Sequence changes in a minibinder against cystatin-9-like

The target is cystatin-9-like from Lagomorpha, with the sequence: MSWRPGSWALPWALLPLLSFQFLSIHTWCSEEEREILSIQSKYPLFSAAVGFALEVFNQQMQDEYAYGLERTLQFWKEEKIFPTVFSMELRLHRTLCKKTEKDIENCPFQESPELSRTFKCFFTVNTPPWSLEFQLEKKICEEEFL

The starting minibinder has 68 residues: MAKLVEEDEYGVKIYELPARDKDGKPFKGLLVVHKDKAVLYPELRGTAYKVKSLSIKGDDVDLVADLQ

Computed backbone of the complex, before any changes:
């Protein structure tokens, strides 16, 4: 009595289960990341619209340091409105890079309490049909304090 | 090669296309077309570049844009 009848069937059953478990782990990485990917697939101009809002903020803010996107809190397209209007609520955080530097899009945030500054901003932007360029309609920002 | 990723009810079309900047670095651009007008949005940028000429034949796009 030196063999196990069940050993032969288990390899076949384990292969599909392992693949399923591996896929499940990937889909559980981040709910925030999944929400952002859903927004991007629904609104192809999402990244461009957020980029425009950031450029407007950095252009208007009287600070030598650039601000970056910490989090997209909300983003949507206004229904039944032409030209297309996007509304968004963003959390922006002061970065370690000055506005004059290259590649500020990947700059780390200032985390020191003395240097850290964070804003929650609401933007409304549109793309008029005669230019197809973003225009700022509304900007309301509040500084957040820890 | 351009890929049509959206067309809205007003006839605005959005294409996703691979492109290269003036330094030769690859990026993914968004080409927004409405009637006879077109603009290019570089990846991660909100500044549109005016398209001076555009030809779209299936998946092939030839364009000239004013990059400032």
């Amino acid at each position: 009595m030196s063999w196990r009848p069940g050993s032969w069937a288990l390899p076949w059953a384990l292969l599909p289960l392992l693949s399923f478990q591996f896929l499940s782990i990937h889909t559980w990485c981040s709910e925030e990341e999944r929400e952002i990917l859903s927004i991007q697939s629904k609104y192809p101009l999402f990244s461009a619209a957020v980029g425009f809002a950031l450029e407007v903020f950095n252009q208007q803010m009287q600070d030598e340091y650039a601000y970056g996107l910490e989090r997209t809190l909300q983003f949507w397209k206004e229904e039944k409105i032409f030209p297309t209007v996007f509304s968004m609520e963003l959390r922006l955080h002061r970065t370690l890079c000055k506005k004059t530097e290259k590649d500020i899009e990947n700059c780390p945030f200032q985390e020191s309490p003395e240097l850290s500054r964070t804003f929650k901003c609401f933007f409304t932007v549109n793309t008029p049909p005669w230019s197809l360029e973003f225009q700022l309609e509304k900007k309301i920002c509040e500084e957040e304090f820890l | 090669m351009a890929k049509l990723v959206e067309e809205d009810e007003y006839g605005v079309k959005i294409y996703e296309l691979p492109a290269r900047d003036k330094d030769g670095k690859p990026f993914k651009g968004l080409l927004v077309v409405h009637k006879d007008k077109a603009v290019l949005y570089p990846e991660l940028r909100g500044t549109a570049y005016k398209v001076k000429s555009l030809s779209i034949k299936g998946d092939d796009v030839d364009l000239v844009a004013d990059l400032q």

All structures here are computed, and every effect on binding is a prediction drawn from them rather than a measurement.

Round 1 puts lysine in place of Ala48, on strand 5 of a binder that has no reliable placement on the target. We would expect this variant to bind more weakly than the parent sequence, the best design so far. It cannot be placed reliably either, so contacts offer no explanation, and alanine stays.

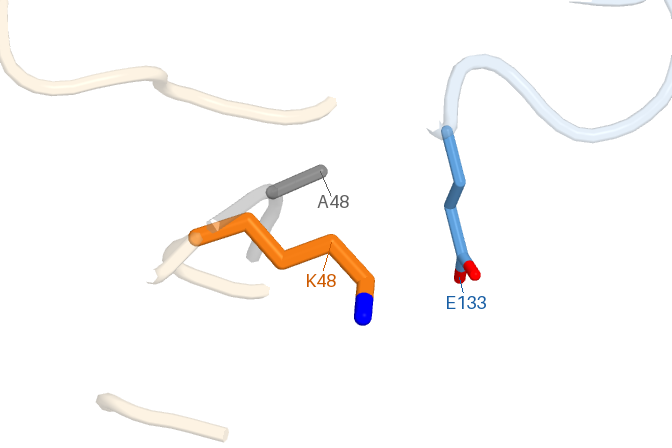
Lysine in place of Ala48 near target Glu133, with the old side chain gray, the new one orange and the target residue blue. Each close-up shows one of several predicted models, with close polar atoms joined by dashes; the text follows the consensus of the predictions, so the two can differ.

Round 2 puts isoleucine in place of Val5 on binder strand 1, whose contacts are likewise undefined. The binder is predicted to bind about as before. The slightly larger side chain leaves the binding mode unresolved and is not kept.

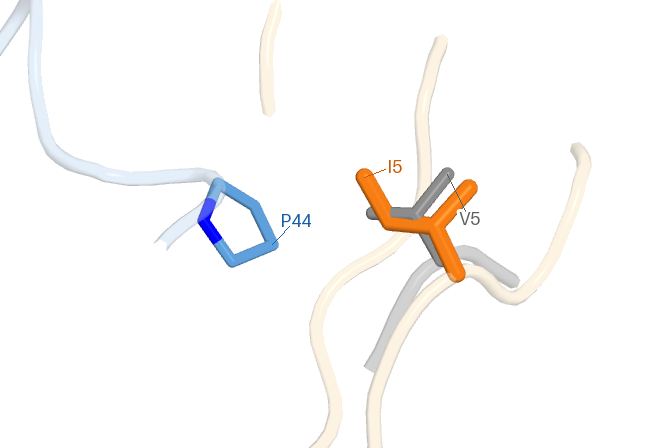
Isoleucine in place of Val5, with target Pro44.

Round 3 combines leucine in place of Asp8 on binder strand 1 with isoleucine in place of Ala48, both without defined partners. Predicted affinity falls relative to the parent sequence. No dependable complex emerges, and the loss cannot be assigned to either change; both are dropped.

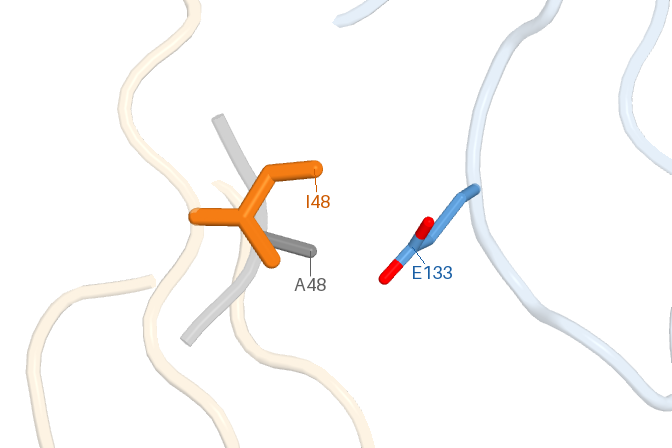
Isoleucine in place of Ala48, with target Glu133 and the old binder overlaid on the new pose.

Round 4 puts phenylalanine in place of Val33 on binder strand 3 and isoleucine in place of Ala38 on strand 4, again without known contacts. The binder is expected to grip more loosely than the parent sequence. Its placement remains uncertain, leaving the cause unclear, and the pair is discarded.

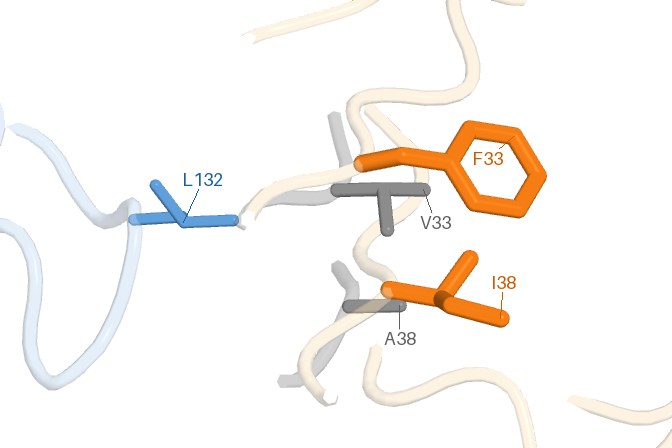
Phenylalanine in place of Val33 and isoleucine in place of Ala38, with target Leu132.

Round 5 puts tyrosine in place of His34, which has no defined partner, on binder strand 3. The binder is predicted to bind more tightly, and the change is kept. The complex now has a credible arrangement, with Tyr34 against target Phe82, Pro129 and Leu132. The larger, less polar ring probably suits this hydrophobic patch better than histidine does.

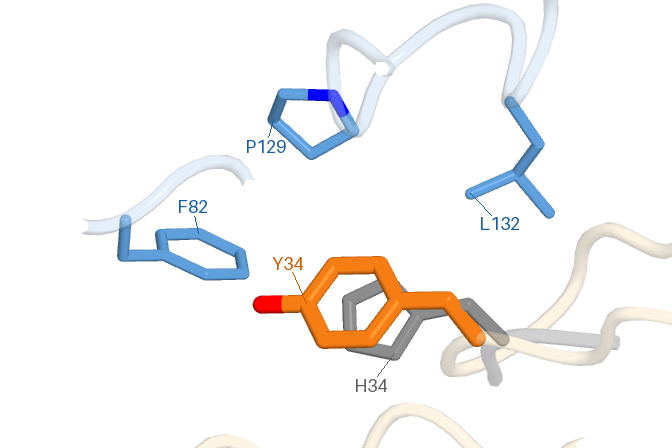
Tyrosine in place of His34, with target Phe82, Pro129 and Leu132.

Round 6 puts valine in place of Thr47, a binder strand 5 residue that hydrogen-bonds to target Glu55. The modeled interaction is essentially unaffected. Valine lacks the hydroxyl and finds no lasting contact, which suggests that the bond contributes little. Threonine stays.

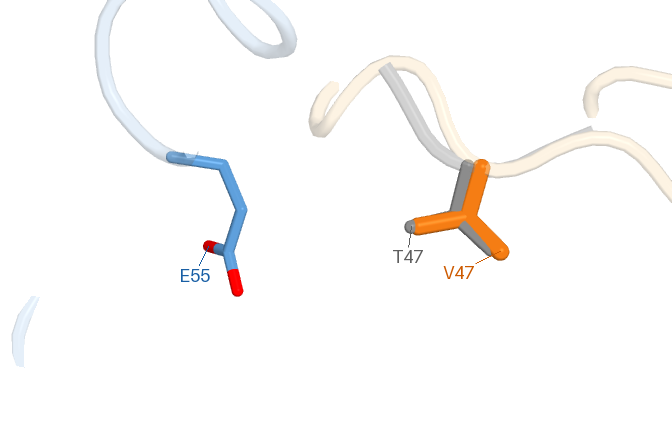
Valine in place of Thr47, with target Glu55.

Round 7 puts methionine in place of Tyr41 on binder strand 4. The tyrosine rests against target Leu45, Ala48 and Phe134 and hydrogen-bonds to the backbone of target Leu132. We would expect far weaker binding than with the parent sequence. The variant loses its defined placement, probably because flexible methionine supplies neither the flat ring nor the hydroxyl. Tyrosine is retained.

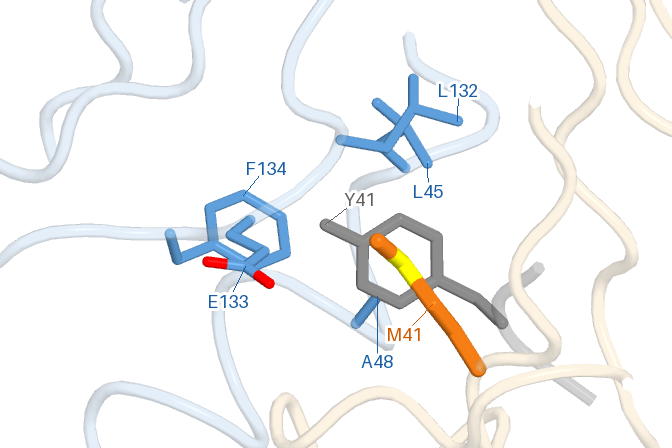
Methionine in place of Tyr41, with target Leu45, Ala48, Leu132, Glu133 and Phe134.

Round 8 puts threonine in place of Ser53, which lies on binder strand 5 without persistently touching the target. The binder is predicted to bind about as readily as before. Threonine finds no partner either, consistent with a position outside the interface, and is not adopted.

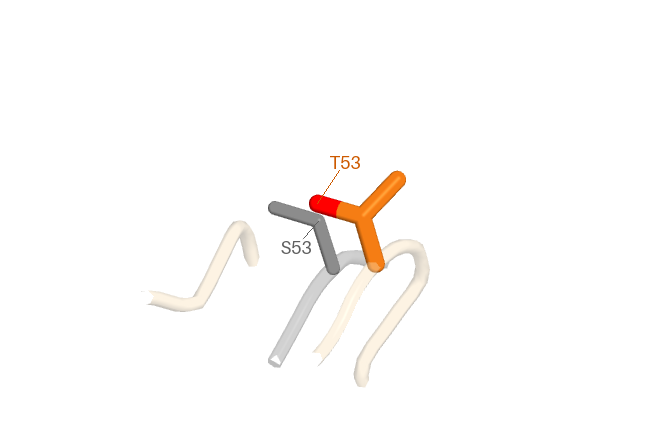
Threonine in place of Ser53, with no target residue close enough to draw.

Round 9 puts arginine in place of Pro42 and alanine in place of Leu44, both on binder strand 4. The proline has no stable contact, and the leucine only grazes target Ser47. Predicted affinity rises sharply, and both changes enter the parent sequence. Arg42 forms a salt bridge with target Glu105, while Ala44 brushes target Glu105 and Asn106.

The binder also shifts, bringing its Tyr10 and Val12 onto target Pro129 and moving its Tyr34 from target Phe82 to Trp130. Binder Glu6 loses a salt bridge with target Lys77, and binder Leu30 leaves target Leu45. The new charge pair may stabilize this arrangement, although the round does not separate the two changes.

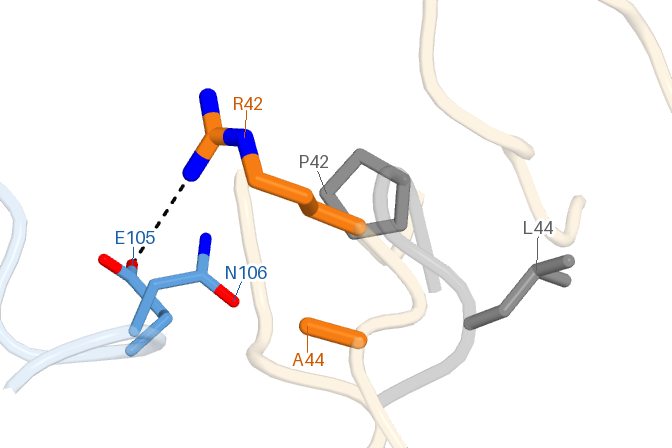
Arginine in place of Pro42 and alanine in place of Leu44, with target Glu105 and Asn106 and the old binder overlaid on the new pose.

Round 10 puts valine in place of binder Ala48, which lies against target Ser47 and Ala48 and shares a backbone-to-backbone hydrogen bond with that serine. The binder is expected to grip far more loosely than the parent sequence. It no longer docks convincingly, perhaps because a branched side chain keeps the backbones apart. The change is rejected.

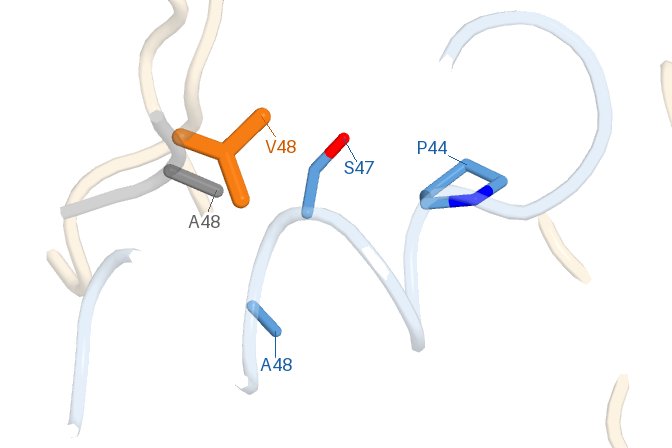
Valine in place of binder Ala48, with target Pro44, Ser47 and Ala48.

Round 11 puts phenylalanine in place of Tyr10, a binder loop residue touching target Phe82 and Pro129. The binder is predicted to bind much as before. The new ring meets target Lys80, Ile81 and Phe82, while binder Thr47 loses target Val50. The hydroxyl thus appears dispensable, but the parent sequence stands.

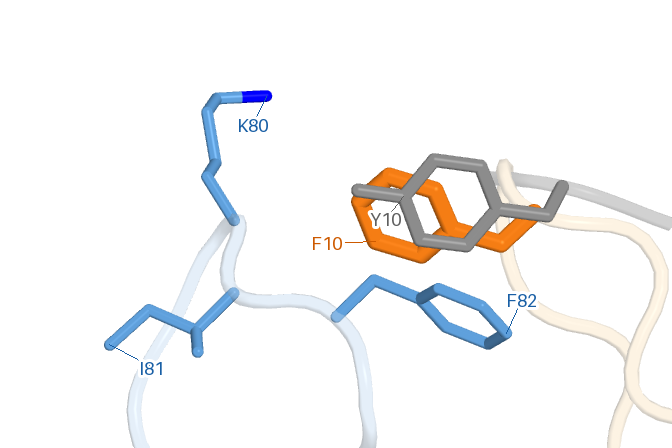
Phenylalanine in place of Tyr10, with target Lys80, Ile81 and Phe82 and the old binder overlaid on the new pose.

Round 12 puts histidine in place of binder Arg42, the salt-bridge partner of target Glu105. The modeled interaction suffers. Histidine holds no contact, and the binder slips back, reversing the contact exchanges seen elsewhere in round 9. Shorter and mostly neutral, it probably cannot engage the glutamate, which supports a role for arginine in that earlier gain. Arginine stays.

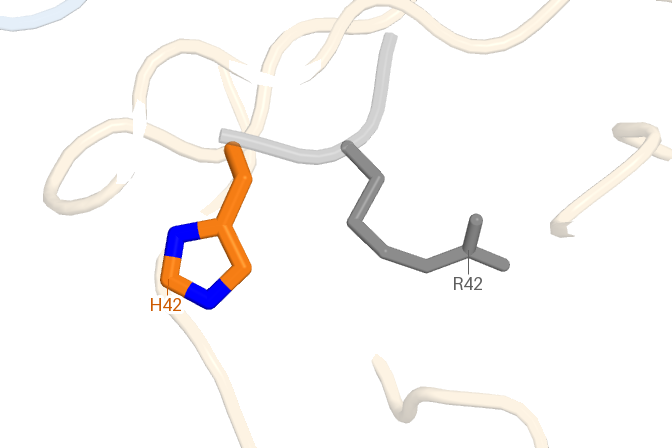
Histidine in place of Arg42, with the old binder overlaid on the new pose and no target residue close enough to draw.

Round 13 puts arginine in place of Glu6, which contacts target Pro44 from binder strand 1. We would expect binding on par with the parent sequence. Arginine keeps that contact and hydrogen-bonds to the backbone of target Ser41 and Lys42. The binder moves, gaining packing at target Leu45, Ile81 and Phe82 but losing some at Pro129 and Trp130. These effects may cancel, and the change is set aside.

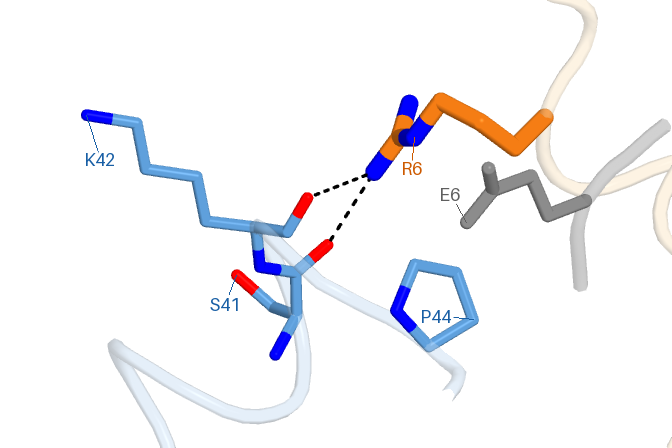
Arginine in place of Glu6, with target Ser41, Lys42 and Pro44.

Round 14 again puts valine in place of binder Thr47, which now rests against target Val50. The binder is predicted to bind more readily, and valine is carried forward. It reaches target Val50, Leu54 and Leu69. The contrast with round 6 likely reflects the intervening shift, which leaves this position facing a nonpolar surface better suited to a methyl than a hydroxyl.

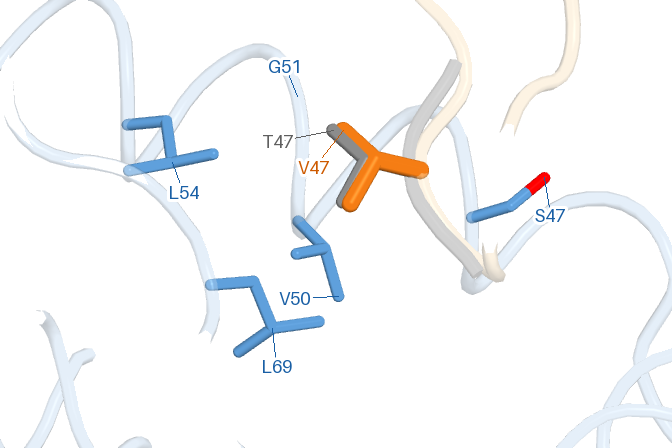
Valine in place of Thr47, with target Ser47, Val50, Gly51, Leu54 and Leu69.

Round 15 pairs arginine in place of binder Glu6 with valine in place of Ile14 on binder strand 2. Both old residues touch target Pro44, and the isoleucine also touches target Leu45. Predicted affinity rises, and both changes are kept. Arg6 lies against target Gln40 and Pro44, while the smaller Val14 only skims the isoleucine's partners.

Elsewhere, binder Glu9 gains a salt bridge with target Lys77, and binder Asp8 and Val12 reach target Pro44 and Leu132, respectively. Binder Val5, Val32 and Val47 lose target Pro44, Leu45 and Val50, in that order. This repacking may explain the gain. Arg6 alone was neutral in an earlier parent sequence and Val14 is untested alone, so neither takes sole credit.

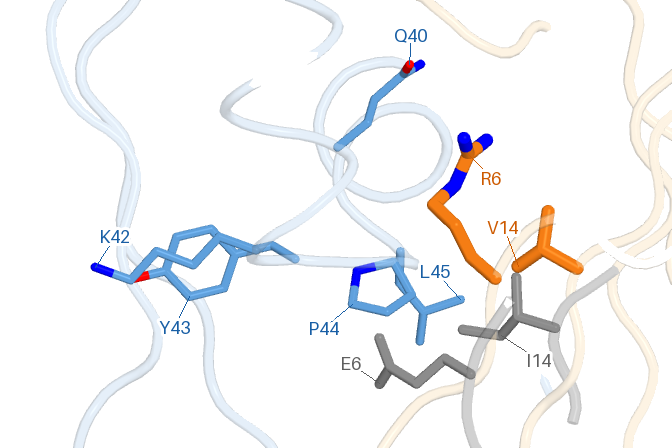
Arginine in place of Glu6 and valine in place of Ile14, with target Gln40, Lys42, Tyr43, Pro44 and Leu45.

Round 16 puts glycine in place of binder Ala48, which still touches target Ser47 and bonds to its backbone. The binder is expected to grip far more loosely than the parent sequence. No reliable complex remains, and alanine is retained. Losing the methyl probably removes packing and loosens the strand; since larger residues also fare poorly, the site seems to tolerate only a narrow range of sizes.

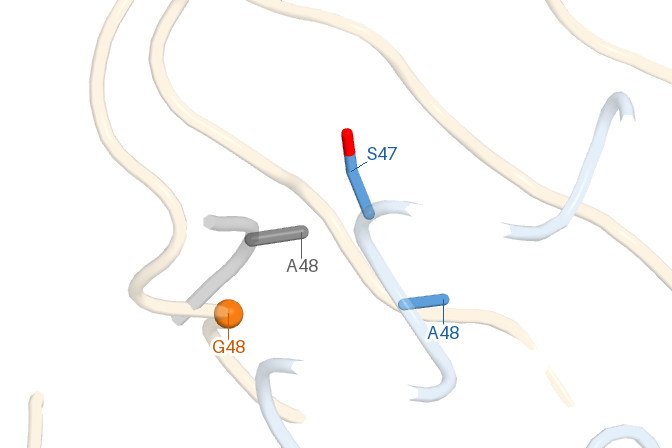
Glycine in place of binder Ala48, with target Ser47 and Ala48 and the variant overlaid on the earlier design's pose.

The best design overall comes from round 15 and carries Arg6, Val14, Tyr34, Arg42, Ala44 and Val47. It has a confidently modeled interface and is predicted to bind far better than the start. Its sequence is: MAKLVREDEYGVKVYELPARDKDGKPFKGLLVVYKDKAVLYREARGVAYKVKSLSIKGDDVDLVADLQ

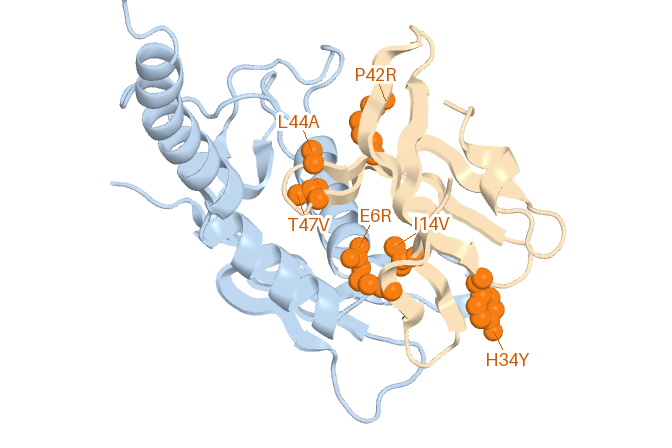
The whole final complex, with the target pale blue, the binder pale orange and side chains that differ from the start as orange spheres.

For this target, the predictions favor tyrosine at binder position 34, against target Pro129, Trp130 and Leu132, and another at position 41, against target Ala48. They favor a long, positively charged side chain at position 42 for target Glu105 and, in that arrangement, a small hydrophobic one at position 47 near target Leu69. Alanine suits position 48, where the binder backbone meets that of target Ser47. Arg6 and Val14 are supported as a pair, and position 10 accepts tyrosine or phenylalanine. The predictions argue against methionine at position 41, histidine at position 42, and either enlarging or removing the side chain at position 48.